# Nanobody substitutions against a bacterial response regulator

A helix tyrosine, touched by all three binding loops (CDRs) of the starting nanobody, was the landmark of this site. The target was a bacterial two-component DNA-binding response regulator, possibly just one domain of it. All structures and binding effects described here were computed, and none was measured.

Target sequence: MSGEKILLVDDEKDILEYFGKALKREGFRVLTAENGEDSLVLAKRELPDLIVLDVIMQGMDGGEVAQILRETKETVNIPVIFLSAAVQENNEGIVKRYMYIAKVTPIVQIIAKIKEILRNGRVNG

Starting nanobody: QVQLQESGGGLVQAGGSLRLSCAASGRTDSLGWIGWFRQAPGKEREFVTAIVWFGDITNYADSVKGRFTISRDNAKNTAYLQMNSLKPEDTAVYYCAGVLGLTLRRPSDAQYWGQGTQVTVSS

Co-folded model of the target and the binder:
């Protein structure tokens, strides 16, 4: 979907640069945050259409970020995809209402899932 | 389903140069990153450098920055490591590594490995 705004949250800069460039190439607007606190500020200010969120980060981790997003009126309905090194072999799944995708997943498949969620979220609600 | 094969290792005097090659085969169109790790005797395998397979993003370990340059030629399915100003501390087996995913920084990130090529730097 051209023009949708994606917030990427990960404390590894090369992931943000690589994934961010790939998403921009696909026509997305991309915001990046290197920590949980900055991600919350950006999410509330910019109201992205989807957030891709690293599970394990120094300081405020992905679970804490996701909980705060759900408790905040402006951001509660923004879909979140977790990226995890810990999600094993099937490379994706739903745990406790969140989509998880393994970081070893080829980037084209991650992008395809993002597009699917943005399409389905509009239809479903 | 990517195979990696290194070549170009050898013996060189300190201050010299070597160029390593890593030929990739199989389903290389799915590669995210390709890069190099090295293992000196008695040490753990350590990150040297990596490049995005379809792009220009590179990362270098601090110990090689300014001396080593990674590149790739997708038409030949080959990555290159140009090693300049070599030091005895660079002596190691050098392994080409690849991953389909988002990052290649730790040995555990790598999904594919070459068999290794010896680089020996004499003082």
């Amino acid at each position: 979907m051209s023009g949708e705004k994606i917030l990427l949250v990960d404390d590894e800069k090369d992931i943000l640069e690589y994934f961010g460039k790939a998403l921009k190439r696909e026509g997305f607007r991309v915001l990046t945050a290197e920590n949980g606190e900055d991600s919350l500020v950006l999410a509330k200010r910019e109201l992205p259409d989807l957030i891709v969120l690293d599970v394990i980060m120094q300081g405020m981790d992905g679970g804490e970020v996701a909980q705060i997003l759900r408790e905040t009126k402006e951001t509660v309905n923004i879909p979140v995809i977790f990226l995890s090194a810990a999600v094993q072999e099937n490379n994706e799944g739903i745990v406790k209402r969140y989509m998880y995708i393994a970081k070893v997943t080829p980037i084209v498949q991650i992008i395809a899932k993002i597009k699917e969620i943005l399409r389905n979220g509009r239809v479903n609600g | 389903q990517v195979q990696l094969q290194e070549s170009g290792g050898g013996l060189v005097q300190a201050g010299g140069s070597l160029r390593l090659s890593c030929a990739a085969s199989g389903r290389t169109d799915s590669l995210g990153w390709i890069g190099w790790f090295r293992q000196a005797p008695g040490k753990e395998r350590e990150f040297v450098t990596a490049i995005v397979w379809f792009g220009d993003i590179t990362n270098y370990a601090d110990s090689v920055k300014g001396r080593f340059t990674i590149s790739r030629d997708n038409a030949k399915n080959t990555a290159y490591l140009q090693m300049n100003s070599l030091k005895p501390e660079d002596t190691a087996v050098y392994y080409c590594a690849g991953v389909l995913g988002l990052t290649l920084r730790r040995p555990s990130d790598a999904q594919y490995w070459g068999q290794g090529t010896q680089v020996t730097v004499s003082s």

Numbering runs sequentially along each chain, with no antibody scheme. The tyrosine was target Y18, in a helical stretch that also carried D14, I15, E17 and F19. A target loop from K103 to P106 lay against the binder's CDR3. A script chose the substitutions, always in the binder, and each mutant was compared with the baseline, meaning the best design up to that point.

## 1. L100D + R106S + Q111H

With L100D + R106S + Q111H in the binder, predicted binding went down sharply. In CDR3, L100 had rested against target P106, R106 had formed a salt bridge with target E12, and Q111 had grazed target V104. The mutant could not be placed reliably on the target. Losing a nonpolar contact and a charge pair together may have been costly, but no single substitution could be blamed.

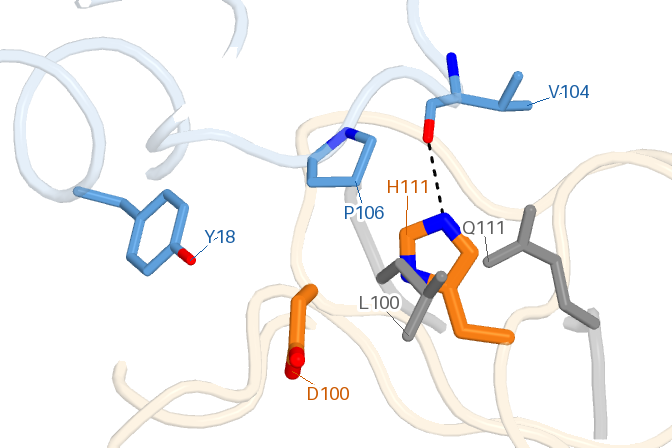
L100D and Q111H near target Y18, V104 and P106, with old side chains in gray, new ones in orange and target residues in blue. The close-ups each come from a single predicted structure, whose polar contacts are dashed; the text goes by what most predictions agree on, which may be fewer bonds.

## 2. R105Q

R105Q came out behind the baseline in predicted binding. The CDR3 arginine had formed a salt bridge with target D14, and the glutamine mutant had no dependable pose. Glutamine is polar but uncharged, which suggested that the positive charge mattered beside this aspartate.

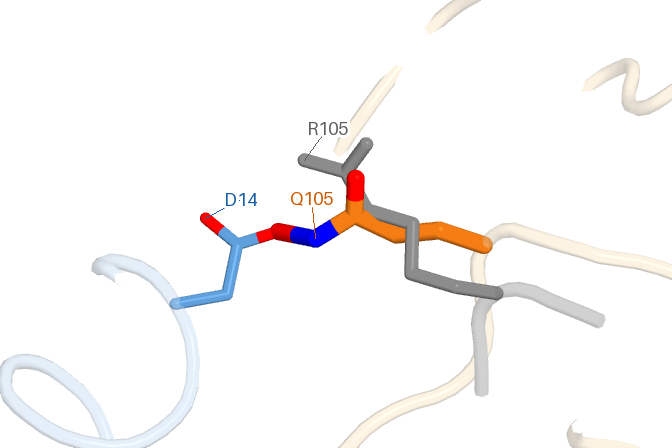
R105Q beside target D14.

## 3. G55E

With G55E, predicted binding improved. The CDR2 glycine had made no lasting contact with the target. Glutamate lay against target K21 and formed salt bridges with K21 and R25. An unused position now met a basic patch with the opposite charge, the likely source of the gain. G55E was carried into the baseline.

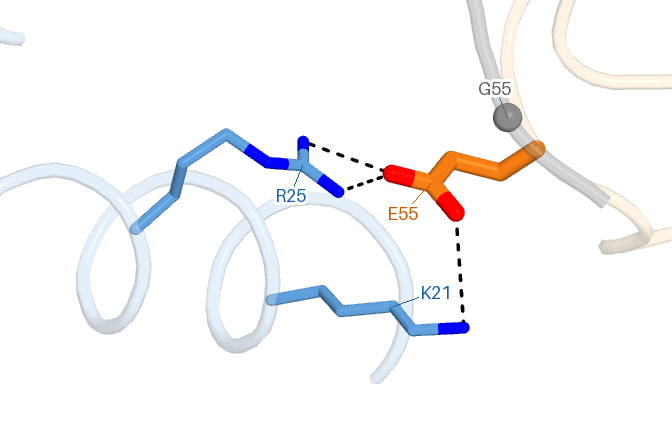
G55E with target K21 and R25.

## 4. R105K

R105K, placed in the baseline, seemed inconsequential for predicted binding. The arginine had lain against target E12 while pairing with D14, and lysine kept those contacts and also formed a salt bridge with E12. Set beside R105Q, this suggested that charge counted for more than the shape of the group carrying it. The baseline kept arginine.

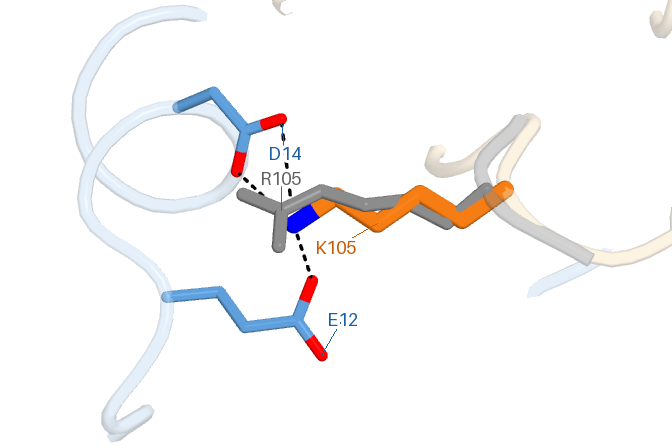
R105K with target E12 and D14.

## 5. T103P

Introducing T103P greatly lowered predicted binding. The CDR3 threonine had nestled against target I15 and K103, and no trustworthy complex emerged with proline. Proline restricts the backbone and lacks an amide hydrogen. It may have distorted the loop next to binder L102, whose backbone was hydrogen-bonded to that of target K103.

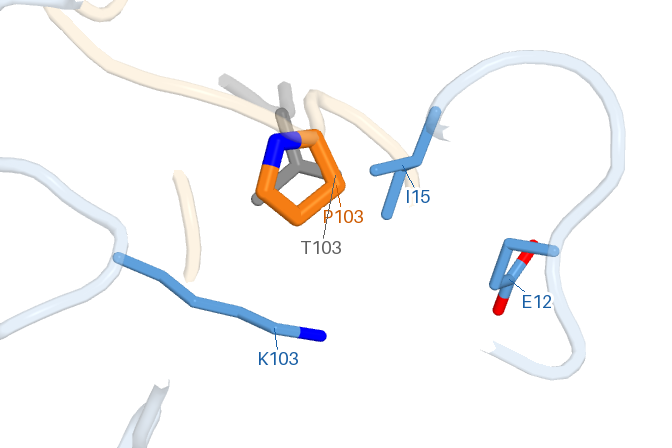
T103P near target E12, I15 and K103.

## 6. D109V

The D109V mutant's affinity was estimated to be lower than the baseline's. The CDR3 aspartate had only brushed target V104. Valine made fuller contact there, but the salt bridge from binder R105 to target D14 disappeared. The aspartate may have helped to hold the loop in shape, and a local gain in packing apparently did not repay the loss elsewhere.

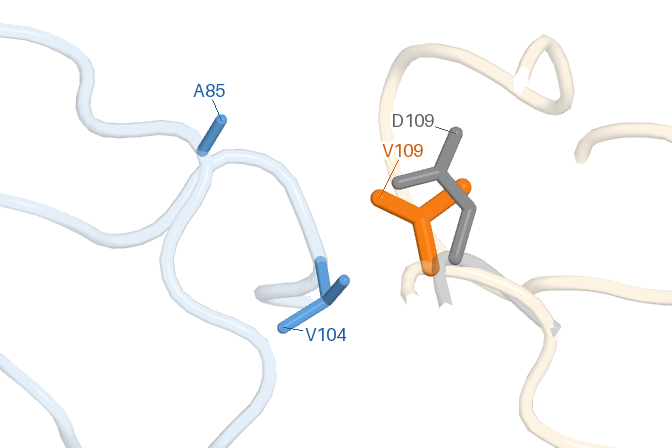
D109V near target A85 and V104.

## 7. G32S + I57G + L102V

With G32S + I57G + L102V, predicted binding fell steeply. G32 in CDR1 had skimmed target Y18, and I57 in CDR2 had covered target E17 and Y18. L102 in CDR3 had filled a hydrophobic pocket lined by target I15, Y18, F19, I107 and I110. The mutant's placement was uncertain. Shrinking both aliphatic side chains plausibly removed packing around the tyrosine, although the three effects could not be separated.

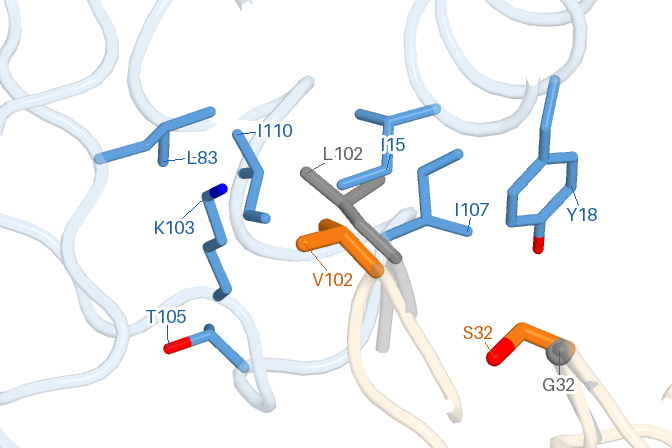
L102V and G32S laid onto the earlier design's pose, near target I15, Y18, L83, I107 and I110.

## 8. G101F

G101F finished far behind the baseline in predicted binding. This CDR3 glycine had passed close to target Y18 and the stretch from K103 to I107, touching them only lightly. No reliable pose was found with phenylalanine. There was probably no room for a ring, and the loop may also have needed glycine's backbone freedom.

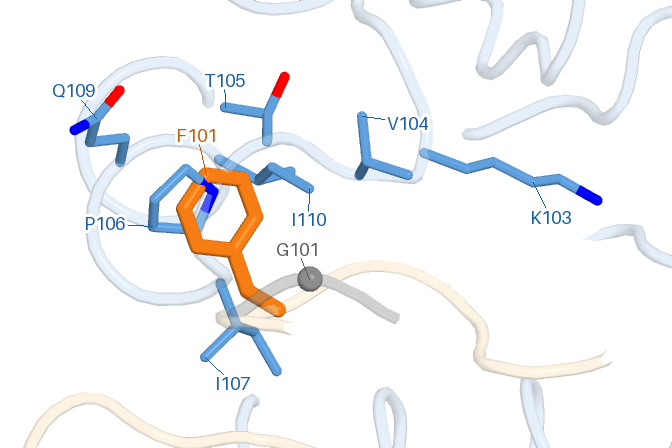
G101F laid onto the earlier design's pose, beside target K103 through I107, Q109 and I110.

## 9. L100A + R105Y + Q111I

Under L100A + R105Y + Q111I, predicted binding suffered. Alanine kept the leucine's contact with target P106 and showed a backbone hydrogen bond to target I107. Isoleucine, like the glutamine before it, only grazed target V104. Tyrosine at 105 held no steady contact, giving up the arginine's interactions with target E12 and D14. That loss was the likeliest cause given R105Q, though this mutant did not isolate it.

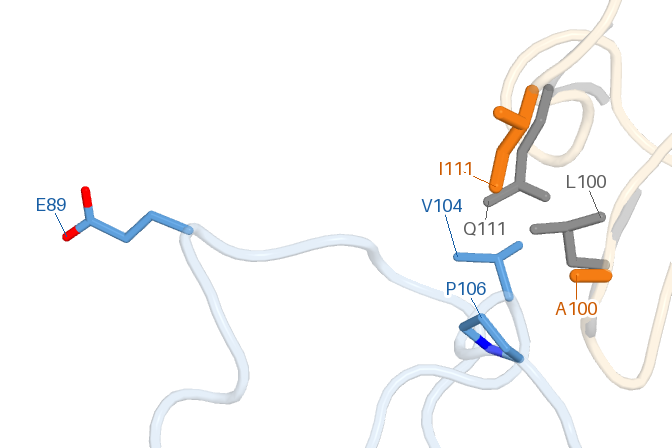
L100A and Q111I near target E89, V104 and P106.

## 10. L100W + R105F + Q111M

L100W + R105F + Q111M appeared strongly unfavorable to predicted binding. The original CDR3 residues had met target P106, the acidic E12 and D14, and the edge of V104, respectively. The mutant gave no credible complex. Phenylalanine again removed the charge at 105, and tryptophan may have crowded the target loop, but their shares were unknown.

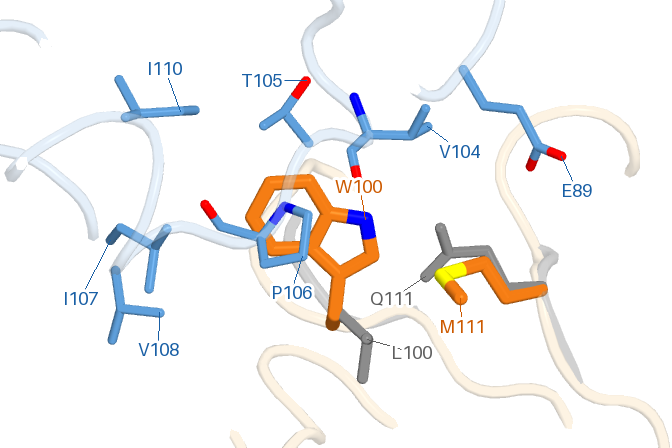
L100W and Q111M laid onto the earlier design's pose, near target E89, V104, P106 and I107.

## 11. V99M

Introducing V99M left predicted binding essentially intact. Valine and methionine both leaned on target V104, so this CDR3 position seemed to accept either nonpolar shape. The salt bridge from binder E55 to target K21 was lost without an evident overall cost. Valine stayed in the baseline.

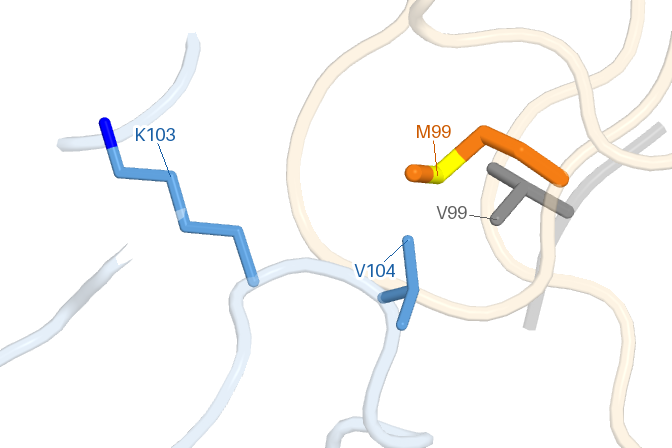
V99M with target K103 and V104.

## 12. N59M + G101R + L102I

The affinity of N59M + G101R + L102I was estimated to be far below the baseline's. N59 in CDR2 had hydrogen-bonded to target D14, G101 had run close along the target loop, and L102 had occupied the pocket. The mutant could not be positioned with any certainty. Methionine could not replace the asparagine's hydrogen bond, and arginine put bulk where phenylalanine had fared badly. Either could have contributed, leaving the effect of L102I unresolved.

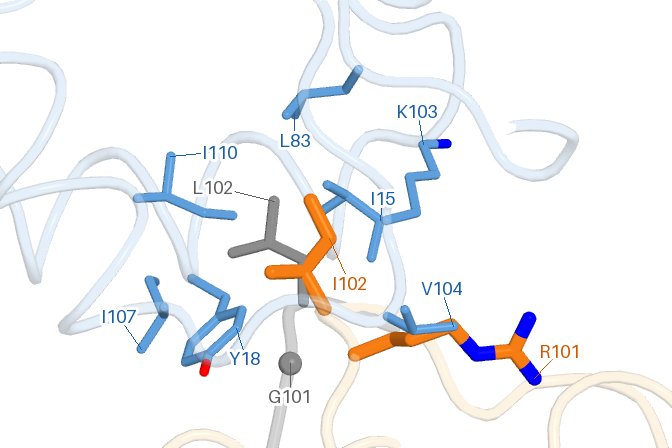
L102I and G101R near target I15, Y18, K103, V104 and I107.

## 13. W33I

With W33I in the binder, predicted binding went down. The CDR1 tryptophan had spanned target D14 and Y18, whereas isoleucine reached only Y18. Binder T103 also lost its contact with target I15. The broad indole ring probably both covered the helix and supported the neighboring CDR3.

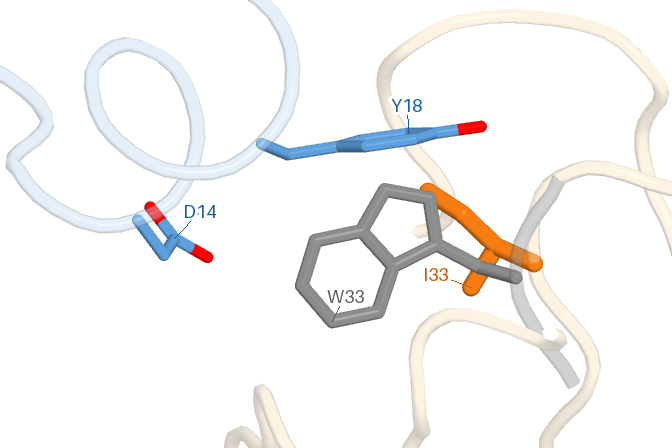
W33I with target D14 and Y18.

## 14. F54D + L100D + D109N

F54D + L100D + D109N came out well behind the baseline, by a large predicted margin. F54 in CDR2 had made no persistent contact, L100 had rested on target P106, and D109 had lightly touched target V104. The mutant's pose was unreliable. Both mutants containing L100D had now fared badly, and position 109 had been sensitive before, but neither substitution was isolated here.

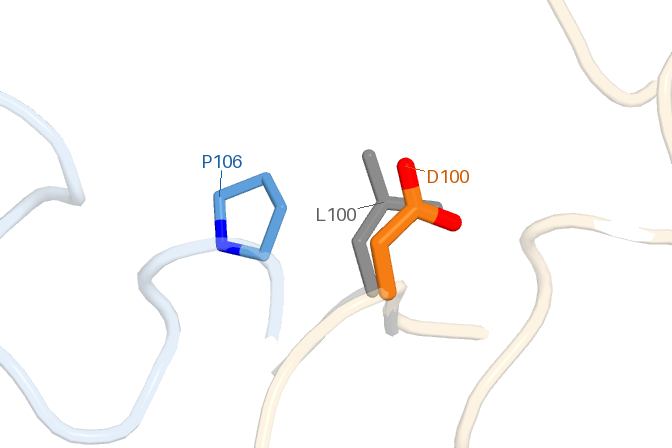
L100D beside target P106.

## 15. L102F

With L102F, predicted binding suffered heavily. Leucine had fitted among target I15, Y18, F19, I107 and I110 while its backbone bonded to target K103. The phenylalanine mutant had no convincing pose. Since the position stayed hydrophobic, size and shape were the probable problem, with a rigid ring too large for the pocket.

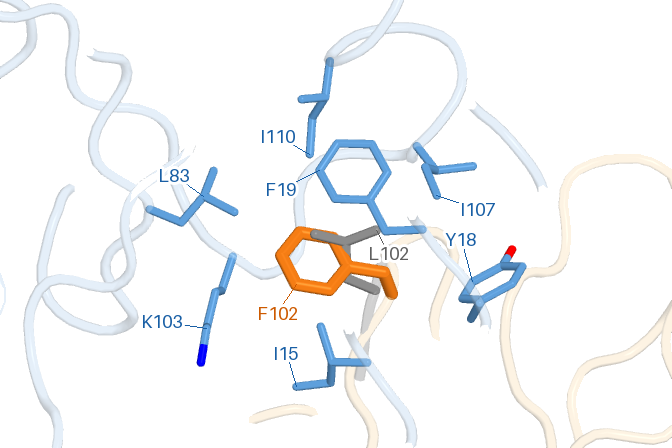
L102F laid among target I15, Y18, F19, L83, K103, I107 and I110.

## 16. Q111H

Q111H, placed alone in the baseline, seemed favorable to predicted binding. Glutamine had made only glancing contact with target V104. Histidine settled against that valine and hydrogen-bonded to its backbone, so a flat ring with polar nitrogens apparently suited this edge of the site. The first mutant had also contained Q111H, which pointed to its other substitutions as the trouble there. Q111H joined G55E in the baseline.

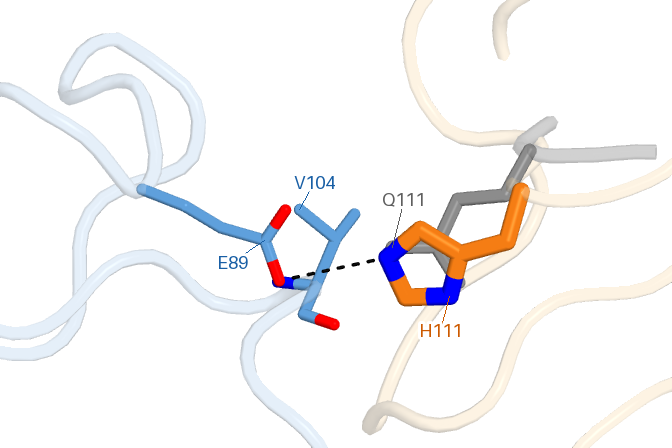
Q111H with target E89 and V104.

## 17. F54D + L100E + L102I

Introducing F54D + L100E + L102I raised predicted binding, and all three were carried forward. Position 54 stayed out of steady contact. Glutamate at 100 kept the contact with target P106 and the backbone hydrogen bond to target I107 that leucine made in this baseline. Being longer than aspartate, it may have offered more nonpolar chain to the proline.

Isoleucine at 102 retained target Y18, F19 and I107 and the backbone bond to K103. It gave up I110 but gained packing against I15 and K103, and binder N59 now also pressed against target D14. No substitution could be credited alone, though F54D and L102I, both seen earlier in weak mutants, were evidently tolerated in this combination.

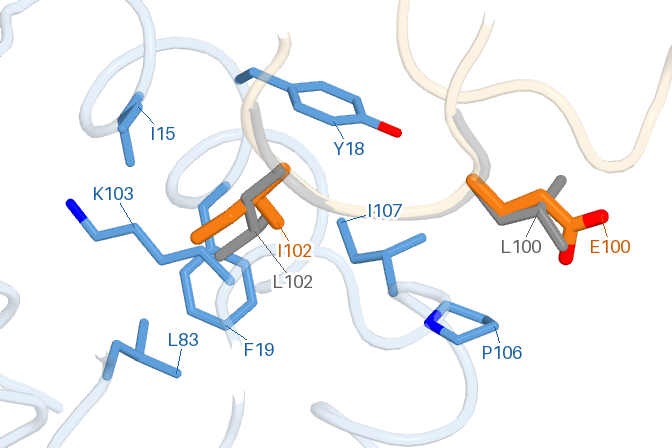
L102I and L100E with target I15, Y18, F19, K103, P106 and I107.

## What the target wants from a binder

The best design carried F54D + G55E + L100E + L102I + Q111H. It was predicted to bind far better than the starting nanobody, and its interface was modelled with confidence.

Final nanobody: QVQLQESGGGLVQAGGSLRLSCAASGRTDSLGWIGWFRQAPGKEREFVTAIVWDEDITNYADSVKGRFTISRDNAKNTAYLQMNSLKPEDTAVYYCAGVEGITLRRPSDAHYWGQGTQVTVSS

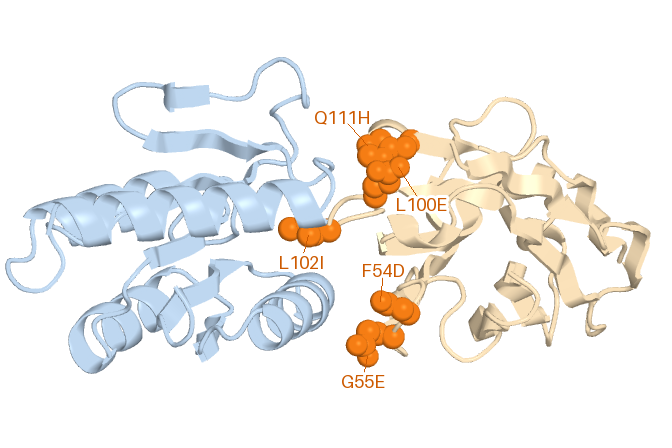
The whole final complex, with the target in pale blue, the binder in pale orange and side chains that differ from the start as orange spheres.

At the center, the predictions favored leucine or isoleucine at binder 102, in the pocket beside target Y18, with a backbone bond to target K103. Glycine at 101 and threonine at 103 flanked it. Binder W33, V52 and I57 covered the tyrosine, and N59 hydrogen-bonded to target D14.

Around that core, they favored matching charges: glutamate at binder 55 for target K21 and R25, and arginine or lysine at 105 for target E12 and D14. In the final model, binder R105 paired with E12, while binder R106 hydrogen-bonded to the backbone of target A85. Along the target loop, binder 99 accepted valine or methionine, and 100 accepted leucine or glutamate. Histidine was preferred at 111, where it finally hydrogen-bonded to target E89 as well as the V104 backbone.

The predictions argued against bulk at binder 101, an aromatic ring at 102, proline at 103, an uncharged residue at 105, isoleucine in place of W33 and valine in place of D109. Aspartate and tryptophan at 100 were also suspect, although they appeared only alongside other substitutions.